# Sequence variants of a minibinder against a DUF5615 protein

The target was a DUF5615 domain-containing protein from Balneolaceae, possibly represented here by a single domain.

Target sequence: MRILLDECLPKKLKHRIEELDPDFIVSTVPEMDWAGAKDGTLLSKAQKDFDVFITSDRNLSFQQSIEDVGIHVLLLVASTNIYEDLLPLVAKLEPVIKNCEKGQFSRIK

Starting minibinder (87 residues): SRKNMLKRFMKEFIALAEEVENAIDDIEPYYINYSAKKGTITLEVVTSDPDGKKLYKEFKKLAKKTKKLAKKYGLKFKSRFVDLADK

Co-folded model of the target and the binder:
Amino acid sequence: MRILLDECLPKKLKHRIEELDPDFIVSTVPEMDWAGAKDGTLLSKAQKDFDVFITSDRNLSFQQSIEDVGIHVLLLVASTNIYEDLLPLVAKLEPVIKNCEKGQFSRIK
Amino acid sequence: SRKNMLKRFMKEFIALAEEVENAIDDIEPYYINYSAKKGTITLEVVTSDPDGKKLYKEFKKLAKKTKKLAKKYGLKFKSRFVDLADK
Repeated sequence: MRILLDECLPKKLKHRIEELDPDFIVSTVPEMDWAGAKDGTLLSKAQKDFDVFITSDRNLSFQQSIEDVGIHVLLLVASTNIYEDLLPLVAKLEPVIKNCEKGQFSRIK
Repeated sequence: SRKNMLKRFMKEFIALAEEVENAIDDIEPYYINYSAKKGTITLEVVTSDPDGKKLYKEFKKLAKKTKKLAKKYGLKFKSRFVDLADK
């Protein structure tokens, strides 16, 4: 399972997600040299090489792309984007990632 | 346009989803899945909590409001409540 983490997520989150399952291959947007890409361009690039895109950005632009998205998008819904507020959601990620469907959005709280 | 209509629908839907998330923040694990294909909005609320009666009540409220919203925008609507522990 190839997983892309949005640049808004703390870097520490990568390793915590990798620890969930040895088949999870996690990359970040900056590691791909895609930092600063506009949402539509980012999703278009991501769907070629990844199965899942994880973000905490509540910006409507990701969610408004729903009809044309070719990747499973996971939105982490936390009070803030700091590591301590996102970490409790990591435990919920494994079943959501494993039930991956192309073009589906998942809101995880 | 269709693109603008869908953007407006998603803005209102997200507000409804946030109401549910705020009402049930102590139920774990759960998540809300949604997709749009060819004019049909599909909504799933998923849990592995065997005592998910509170979540089911909130799911019914969300599904009812989303169905009304989808009709307002000329969209078809499907919904499911999924208990991972049961199936």

The site centered on the target's last strand, Phe105 to Ile108, and the terminal Lys109. It was flanked by target residues Leu60 to Glu67 and by a helix bearing Lys92 and Val96. The binder paired its first strand with the target strand and laid its first helix alongside. All structures and outcomes were computed rather than measured, so every effect on binding is a prediction. Each candidate was made by mutating the binder that was then the running best, and was compared with it.

## 1. Candidate E21R

Binder Glu21, in the first helix, formed a salt bridge with target Arg107, contacted Val77 and Lys109, and shared a backbone hydrogen bond with Lys109. E21R was strongly disfavored by the calculation. Arginine kept the Lys109 contacts but put positive charge near both basic target residues, probably turning attraction into repulsion.

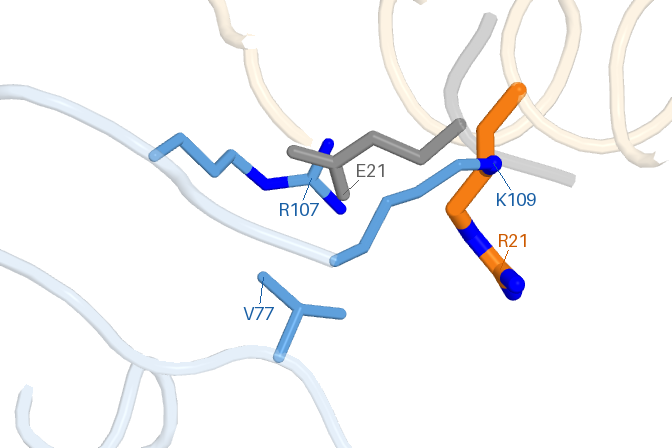
E21R, with the old side chain in gray, the new one in orange, and target Val77, Arg107 and Lys109 in blue. Only one of the repeated predictions is pictured each time, with dashes for its possible hydrogen bonds; the text goes by what most predictions agree on, which may be fewer bonds.

## 2. Candidate Y30F

Y30F removed the hydroxyl from binder Tyr30, a first-strand residue resting against target Lys109. The calculation favored this candidate, which became the running best. Phe30 retained the contact and added a hydrogen bond between its backbone and that of Lys109, suggesting that the strand pairing had extended.

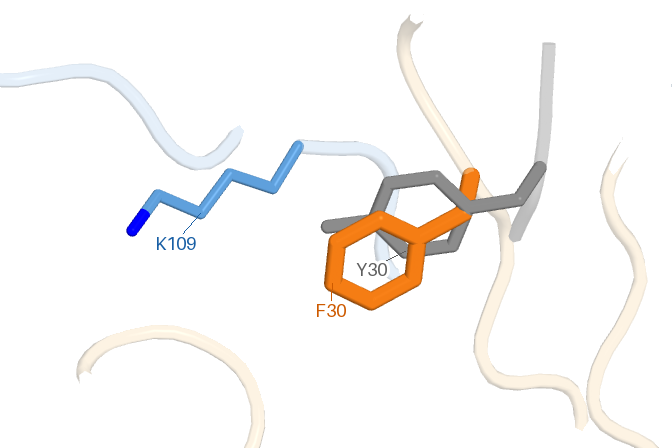
Y30F beside target Lys109.

## 3. Candidate Y34F

Further along the strand, binder Tyr34 lay against target Ile66, Phe105 and Arg107 and paired with the Phe105 backbone. Y34F was disfavored. The backbone bond and Ile66 contact survived, but packing against Phe105 and Arg107 was lost. The hydroxyl may have helped orient the ring against this partly polar surface.

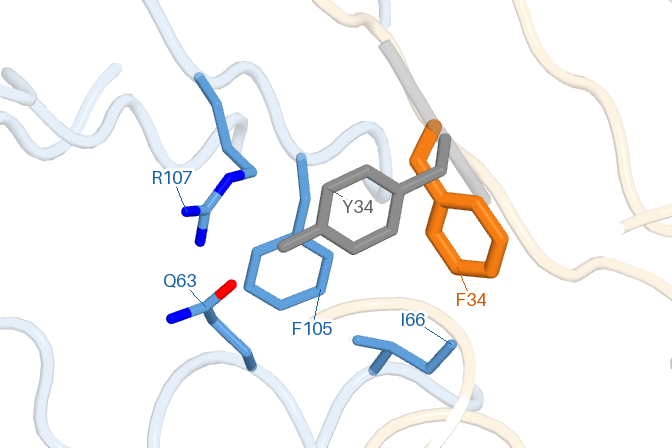
Y34F with target Gln63, Ile66, Phe105 and Arg107.

## 4. Candidate I32K

I32K placed a charge in the binder's first strand, where Ile32 was hydrogen-bonded, backbone to backbone, with target Arg107. The calculation strongly disfavored it, and no reliable binding arrangement emerged. Lysine may have been a poor substitute for a branched, hydrophobic side chain that supported the strand.

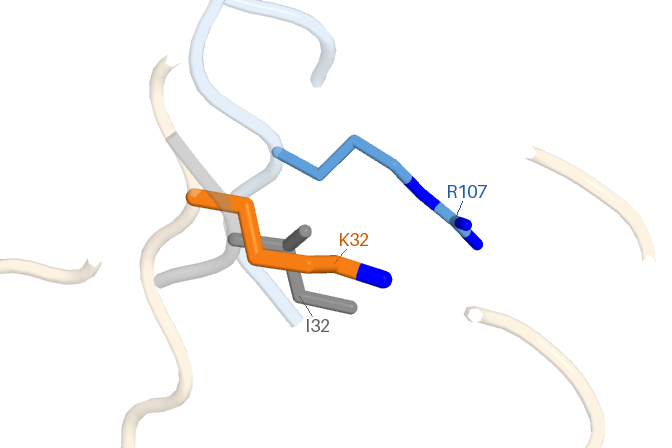
I32K near target Arg107.

## 5. Candidate L6R

Binder Leu6, early in the first helix, leaned on target Glu67. L6R was heavily disfavored by the calculation. Although arginine could in principle pair with glutamate, the complex was too uncertain for new contacts to be assigned. Loss of the leucine's nonpolar packing was one possible cause.

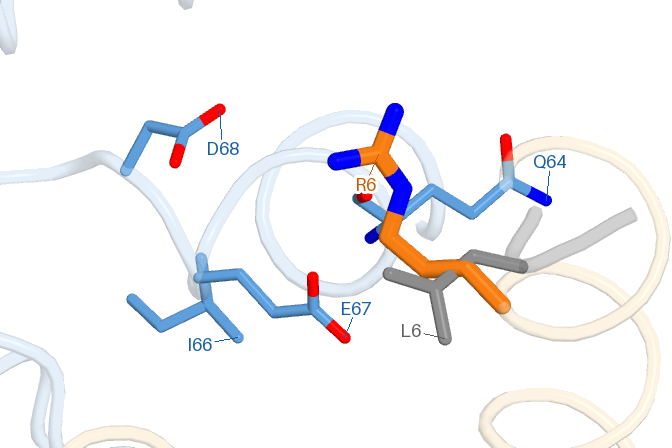
L6R with target Gln64, Ile66, Glu67 and Asp68.

## 6. Candidate I27D and I41F

I27D altered a binder loop and I41F the second strand; neither isoleucine had consistently contacted the target. The pair was favored and joined Y30F in the running best. Asp27 still lacked a stable partner, Phe41 grazed target Ile66, and binder Lys37 gained a hydrogen bond to the backbone of target Lys102. A more polar loop or a larger hydrophobic group near Ile66 could have helped, but neither mutation was tested alone.

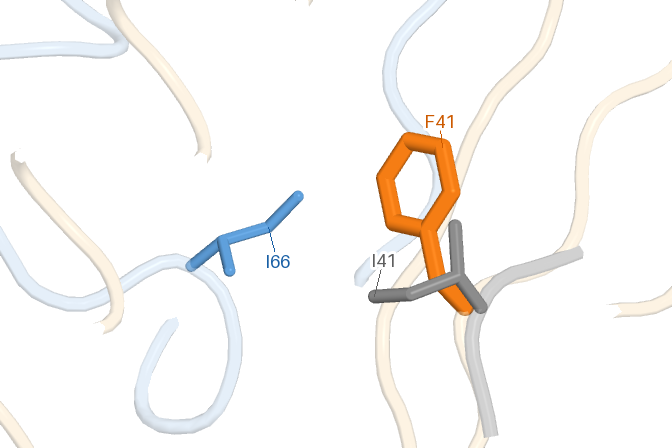
I41F beside target Ile66.

## 7. Candidate A17Q

A17Q lengthened binder Ala17, a first-helix residue that only just reached target Arg107. The calculation disfavored the mutation. Gln17 packed against Arg107, and binder Lys7 and Met10 gained contacts around target Phe62. However, binder Ile14, Glu21 and Tyr31 lost their packing with target Arg107, Val77 and Ile108, respectively, suggesting that the added bulk shifted the interface.

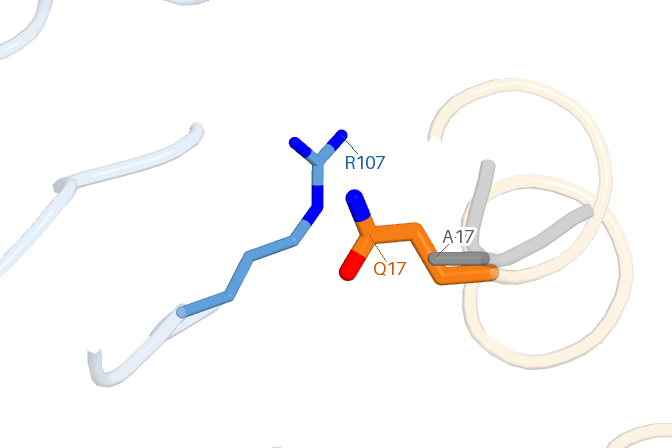
A17Q next to target Arg107.

## 8. Candidate A36P and K87Y

Binder Ala36, in the first strand, touched target Ile66, while the binder's terminal Lys87 touched target Asn99. Together, A36P and K87Y were strongly disfavored. Both contacts persisted and Pro36 also reached target Phe105, so the contacts did not explain the result. Proline, which lacks an amide hydrogen and restricts the backbone, may have strained the strand, although K87Y could also have contributed.

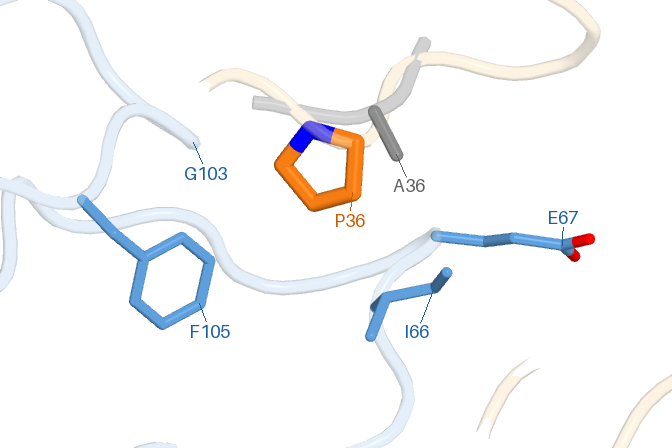
A36P with target Ile66, Glu67, Gly103 and Phe105.

## 9. Candidate K38R

K38R preserved the charge of binder Lys38, a loop residue that brushed target Glu67. The calculation showed no clear preference, and lysine was retained. Arg38 made no lasting contact with the target, consistent with a peripheral position.

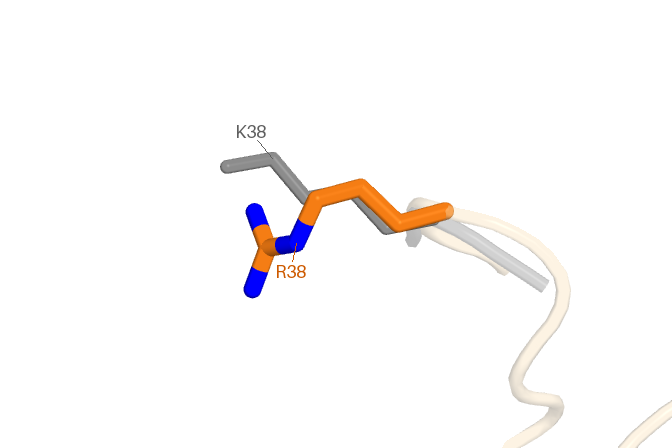
K38R, with no target residue close enough to be drawn.

## 10. Candidate I32G

I32G removed the side chain of binder Ile32, the strand partner of target Arg107. This candidate was strongly disfavored and could not be placed on the target with confidence. Glycine can make the same backbone bonds, so the result suggested that isoleucine's bulk and strand preference held the backbone in position for pairing.

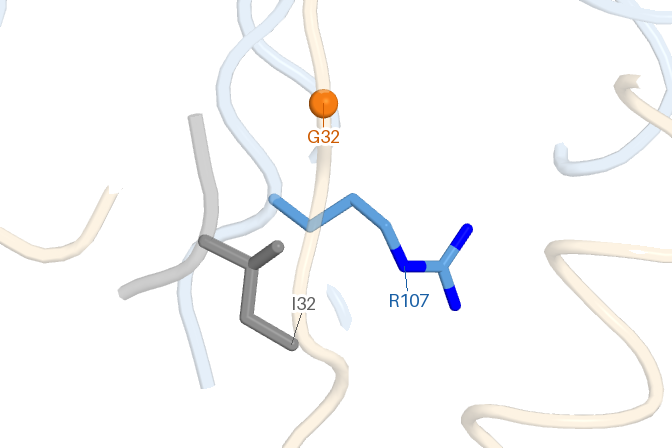
I32G laid onto the earlier design's pose, with target Arg107.

## 11. Candidate F30Y

F30Y restored the starting tyrosine at binder Phe30, which by then touched target Lys109 only lightly. The reversion was favored by the calculation and became the running best, with I27D and I41F retained.

The Lys109 contact stayed marginal. Binder Asp26 and Glu28 gained backbone hydrogen bonds with target Lys92, and binder Ser35 replaced Asn33 against target Gln104. Binder Tyr31 lost target Ile108, and binder Lys37 lost its bond to target Lys102. Since the opposite exchange had been favored earlier, the preference at this position apparently depended on the intervening mutations.

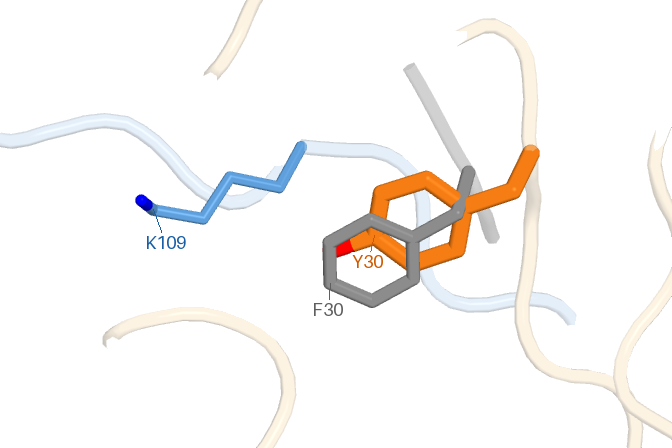
F30Y beside target Lys109.

## 12. Candidate M10N

Binder Met10, in the first helix, nestled against target Ser61, Phe62 and Ile66. M10N was neither favored nor disfavored and was not carried forward. Asn10 kept Ile66 and hydrogen-bonded to the Ser61 backbone, while binder Phe9 also reached Ile66. These gains may have offset the lost Phe62 packing.

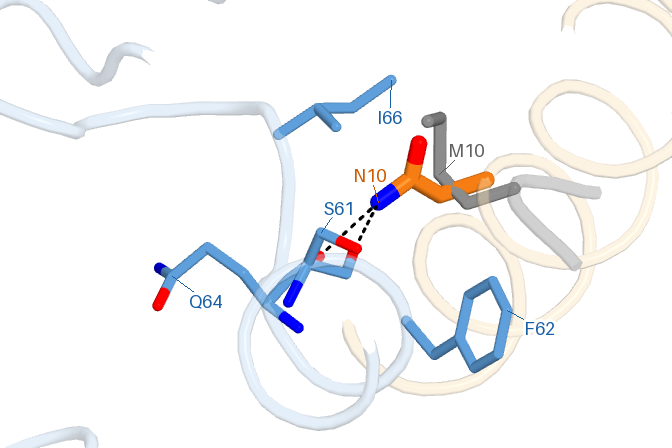
M10N with target Ser61, Phe62, Gln64 and Ile66.

## 13. Candidate E28Y and Y31Q

E28Y changed a binder loop residue that shared a backbone hydrogen bond with target Lys92, and Y31Q changed a strand residue lying on target Val96. The calculation strongly disfavored the combination. Gln31 still met Val96, but Tyr28 merely skimmed target Lys109. The bonds from binder positions 26 and 28 to Lys92 disappeared, as did packing by binder Ser35 and Phe41. New contacts from binder Pro29 to Lys92 and Tyr30 to Lys109 apparently did not compensate. Losing the acid, the aromatic ring or both could have been responsible.

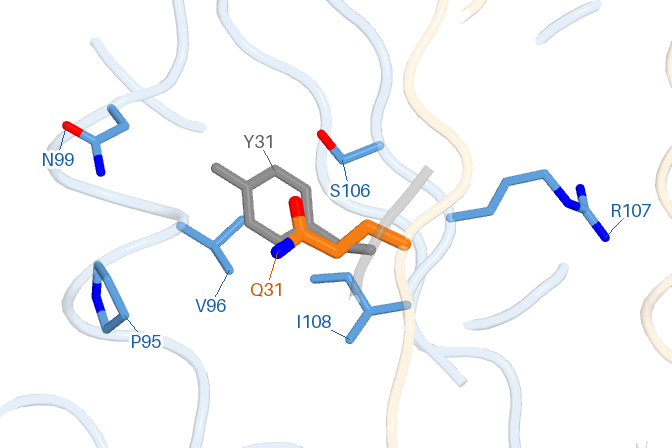
Y31Q with target Pro95, Val96, Asn99, Ser106, Arg107 and Ile108.

## 14. Candidate N33V

In the first strand, binder Asn33 hydrogen-bonded to target Ser106. N33V was essentially neutral in the calculation, leaving the running best unchanged. Val33 instead packed against target Cys100 and Gln104, and binder Ile14 reached target Phe62. Added packing and valine's strand preference plausibly balanced the missing bond.

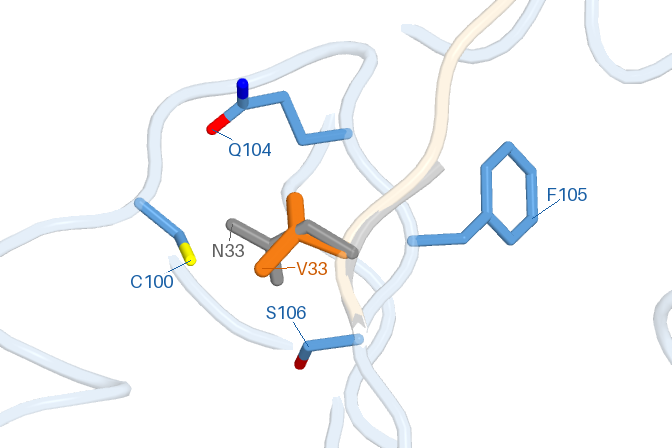
N33V with target Cys100, Gln104, Phe105 and Ser106.

## 15. Candidate E21K

E21K reversed the charge of binder Glu21, which engaged target Arg107 and Lys109. It was strongly disfavored. Lys21 still touched Lys109, but the salt bridge and backbone hydrogen bond were gone, along with the bond from binder Glu28 to target Lys92. As with arginine, a positive side chain appeared ill suited to this basic patch.

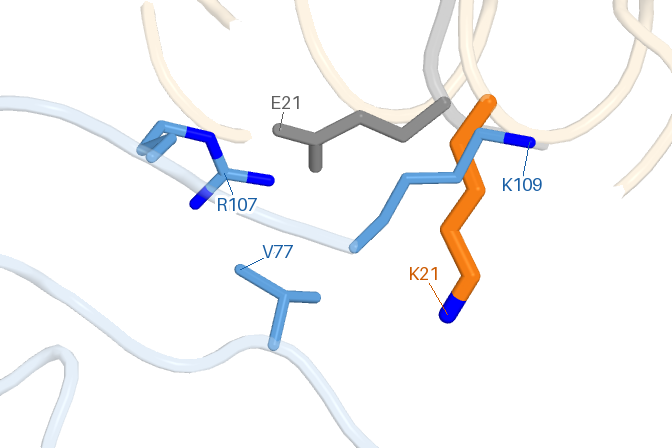
E21K with target Val77, Arg107 and Lys109.

## 16. Candidate E21D

E21D shortened the same binder residue while keeping its negative charge opposite target Arg107 and Lys109. The calculation disfavored it, though less than the charge reversals. Asp21 preserved glutamate's interactions, but binder Glu28 lost its bond to target Lys92, binder Asn33 replaced Ser35 against target Gln104, and binder Ala17 met Arg107. Maintaining the salt bridge with a shorter side chain may have forced these adjustments.

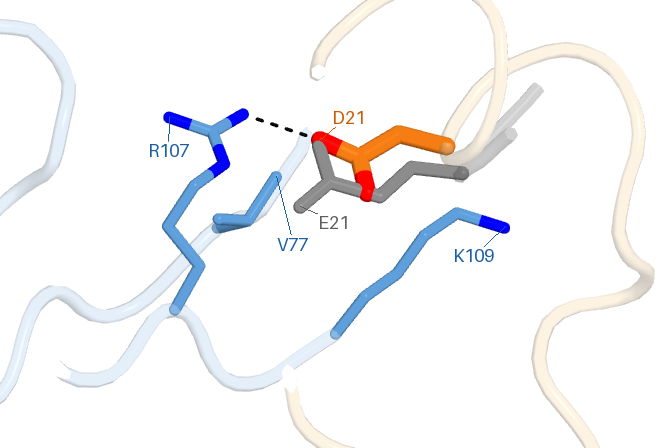
E21D with target Val77, Arg107 and Lys109.

## 17. Candidate Y31W and I32T

Binder Tyr31 rested on target Val96, and its neighbor Ile32 paired with the backbone of target Arg107. Y31W with I32T was disfavored by the calculation. Trp31 covered target Pro95 as well as Val96, and Thr32 kept the backbone bond, so the contacts offered no clear explanation. Threonine's polarity or tryptophan's size might have carried a cost.

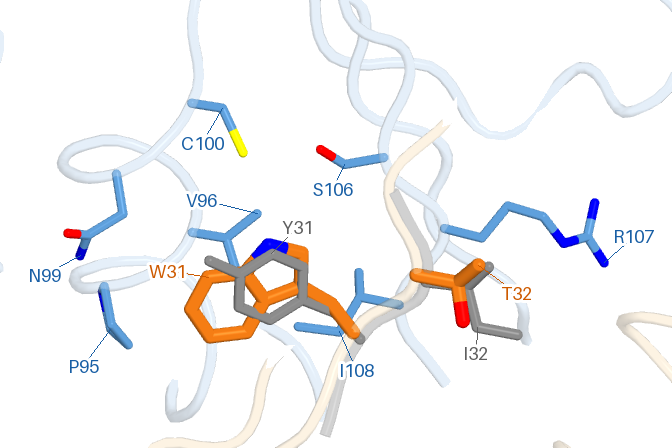
Y31W and I32T with target Pro95, Val96, Asn99, Cys100, Ser106, Arg107 and Ile108.

## 18. Candidate G39Y

G39Y added a ring at binder Gly39, a loop residue in faint contact with target Glu67. The calculation was largely indifferent, and glycine stayed. Tyr39 found no consistent target partner and probably lay outside the interface, although binder Glu28 lost its bond to target Lys92.

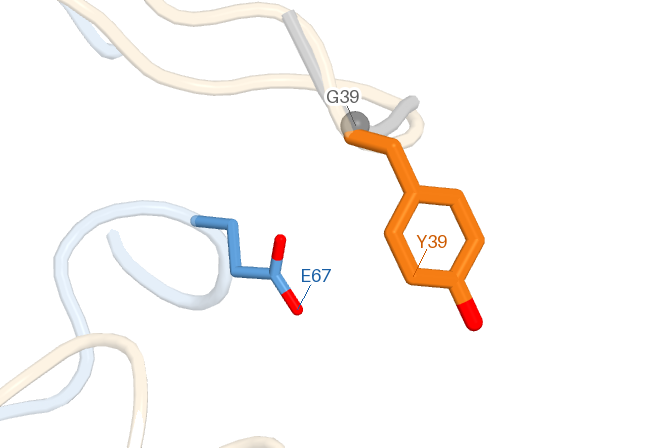
G39Y near target Glu67.

## 19. Candidate I14Y

Binder Ile14, in the first helix, lay against target Arg107. I14Y came out about level with the running best and was not adopted. Tyr14 additionally reached target Leu60 and Leu75, and binder Ala17 met Arg107, but binder Phe41 lost target Ile66. The larger residue seemed to redistribute packing without net benefit.

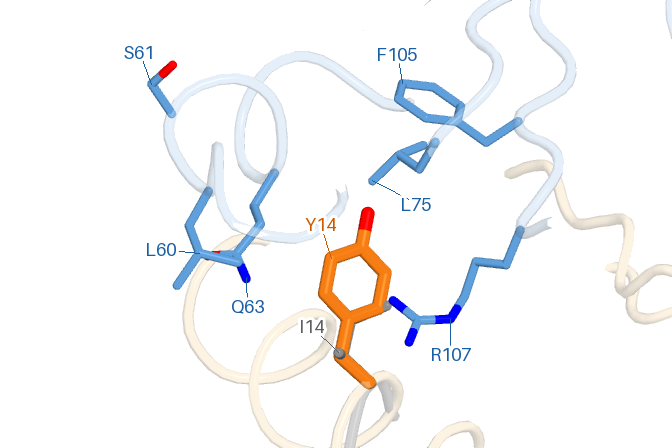
I14Y with target Leu60, Ser61, Gln63, Leu75, Phe105 and Arg107.

## Overall best design

Candidate 11 was the overall best and was strongly favored over the start, with a confidently predicted interface. Because binder position 30 had returned to tyrosine, it differed from the start only by I27D and I41F.

Final sequence: SRKNMLKRFMKEFIALAEEVENAIDDDEPYYINYSAKKGTFTLEVVTSDPDGKKLYKEFKKLAKKTKKLAKKYGLKFKSRFVDLADK

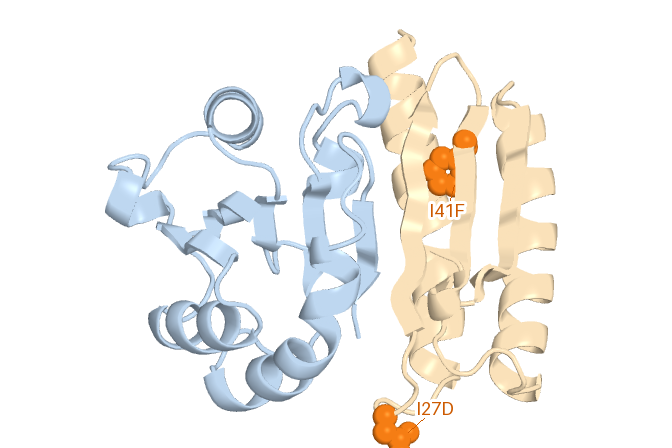
The final complex, with the target in pale blue, the binder in pale orange and side chains that differ from the start as orange spheres.

## What the predictions favored

The predictions favored a binder strand paired with target Phe105 and Arg107, carrying branched, hydrophobic Ile32 and the hydroxyl-bearing ring of Tyr34. In the binder helix, they favored an acid at position 21 facing target Arg107 and Lys109, preferably glutamate, along with small Ala17 and nonpolar Leu6. Binder Asp27 and Phe41 were favored as a pair, with the ring against target Ile66. Binder positions 10, 14, 33, 38 and 39 tolerated the alternatives tried, and the preferred aromatic residue at 30 varied with context.

The clearest changes to avoid in the binder, by prediction, were positive charge at 21, lysine or glycine at 32, and arginine at 6. Proline at 36 and replacement of Glu28 or Tyr31 also warranted caution, although each was disfavored only alongside another mutation.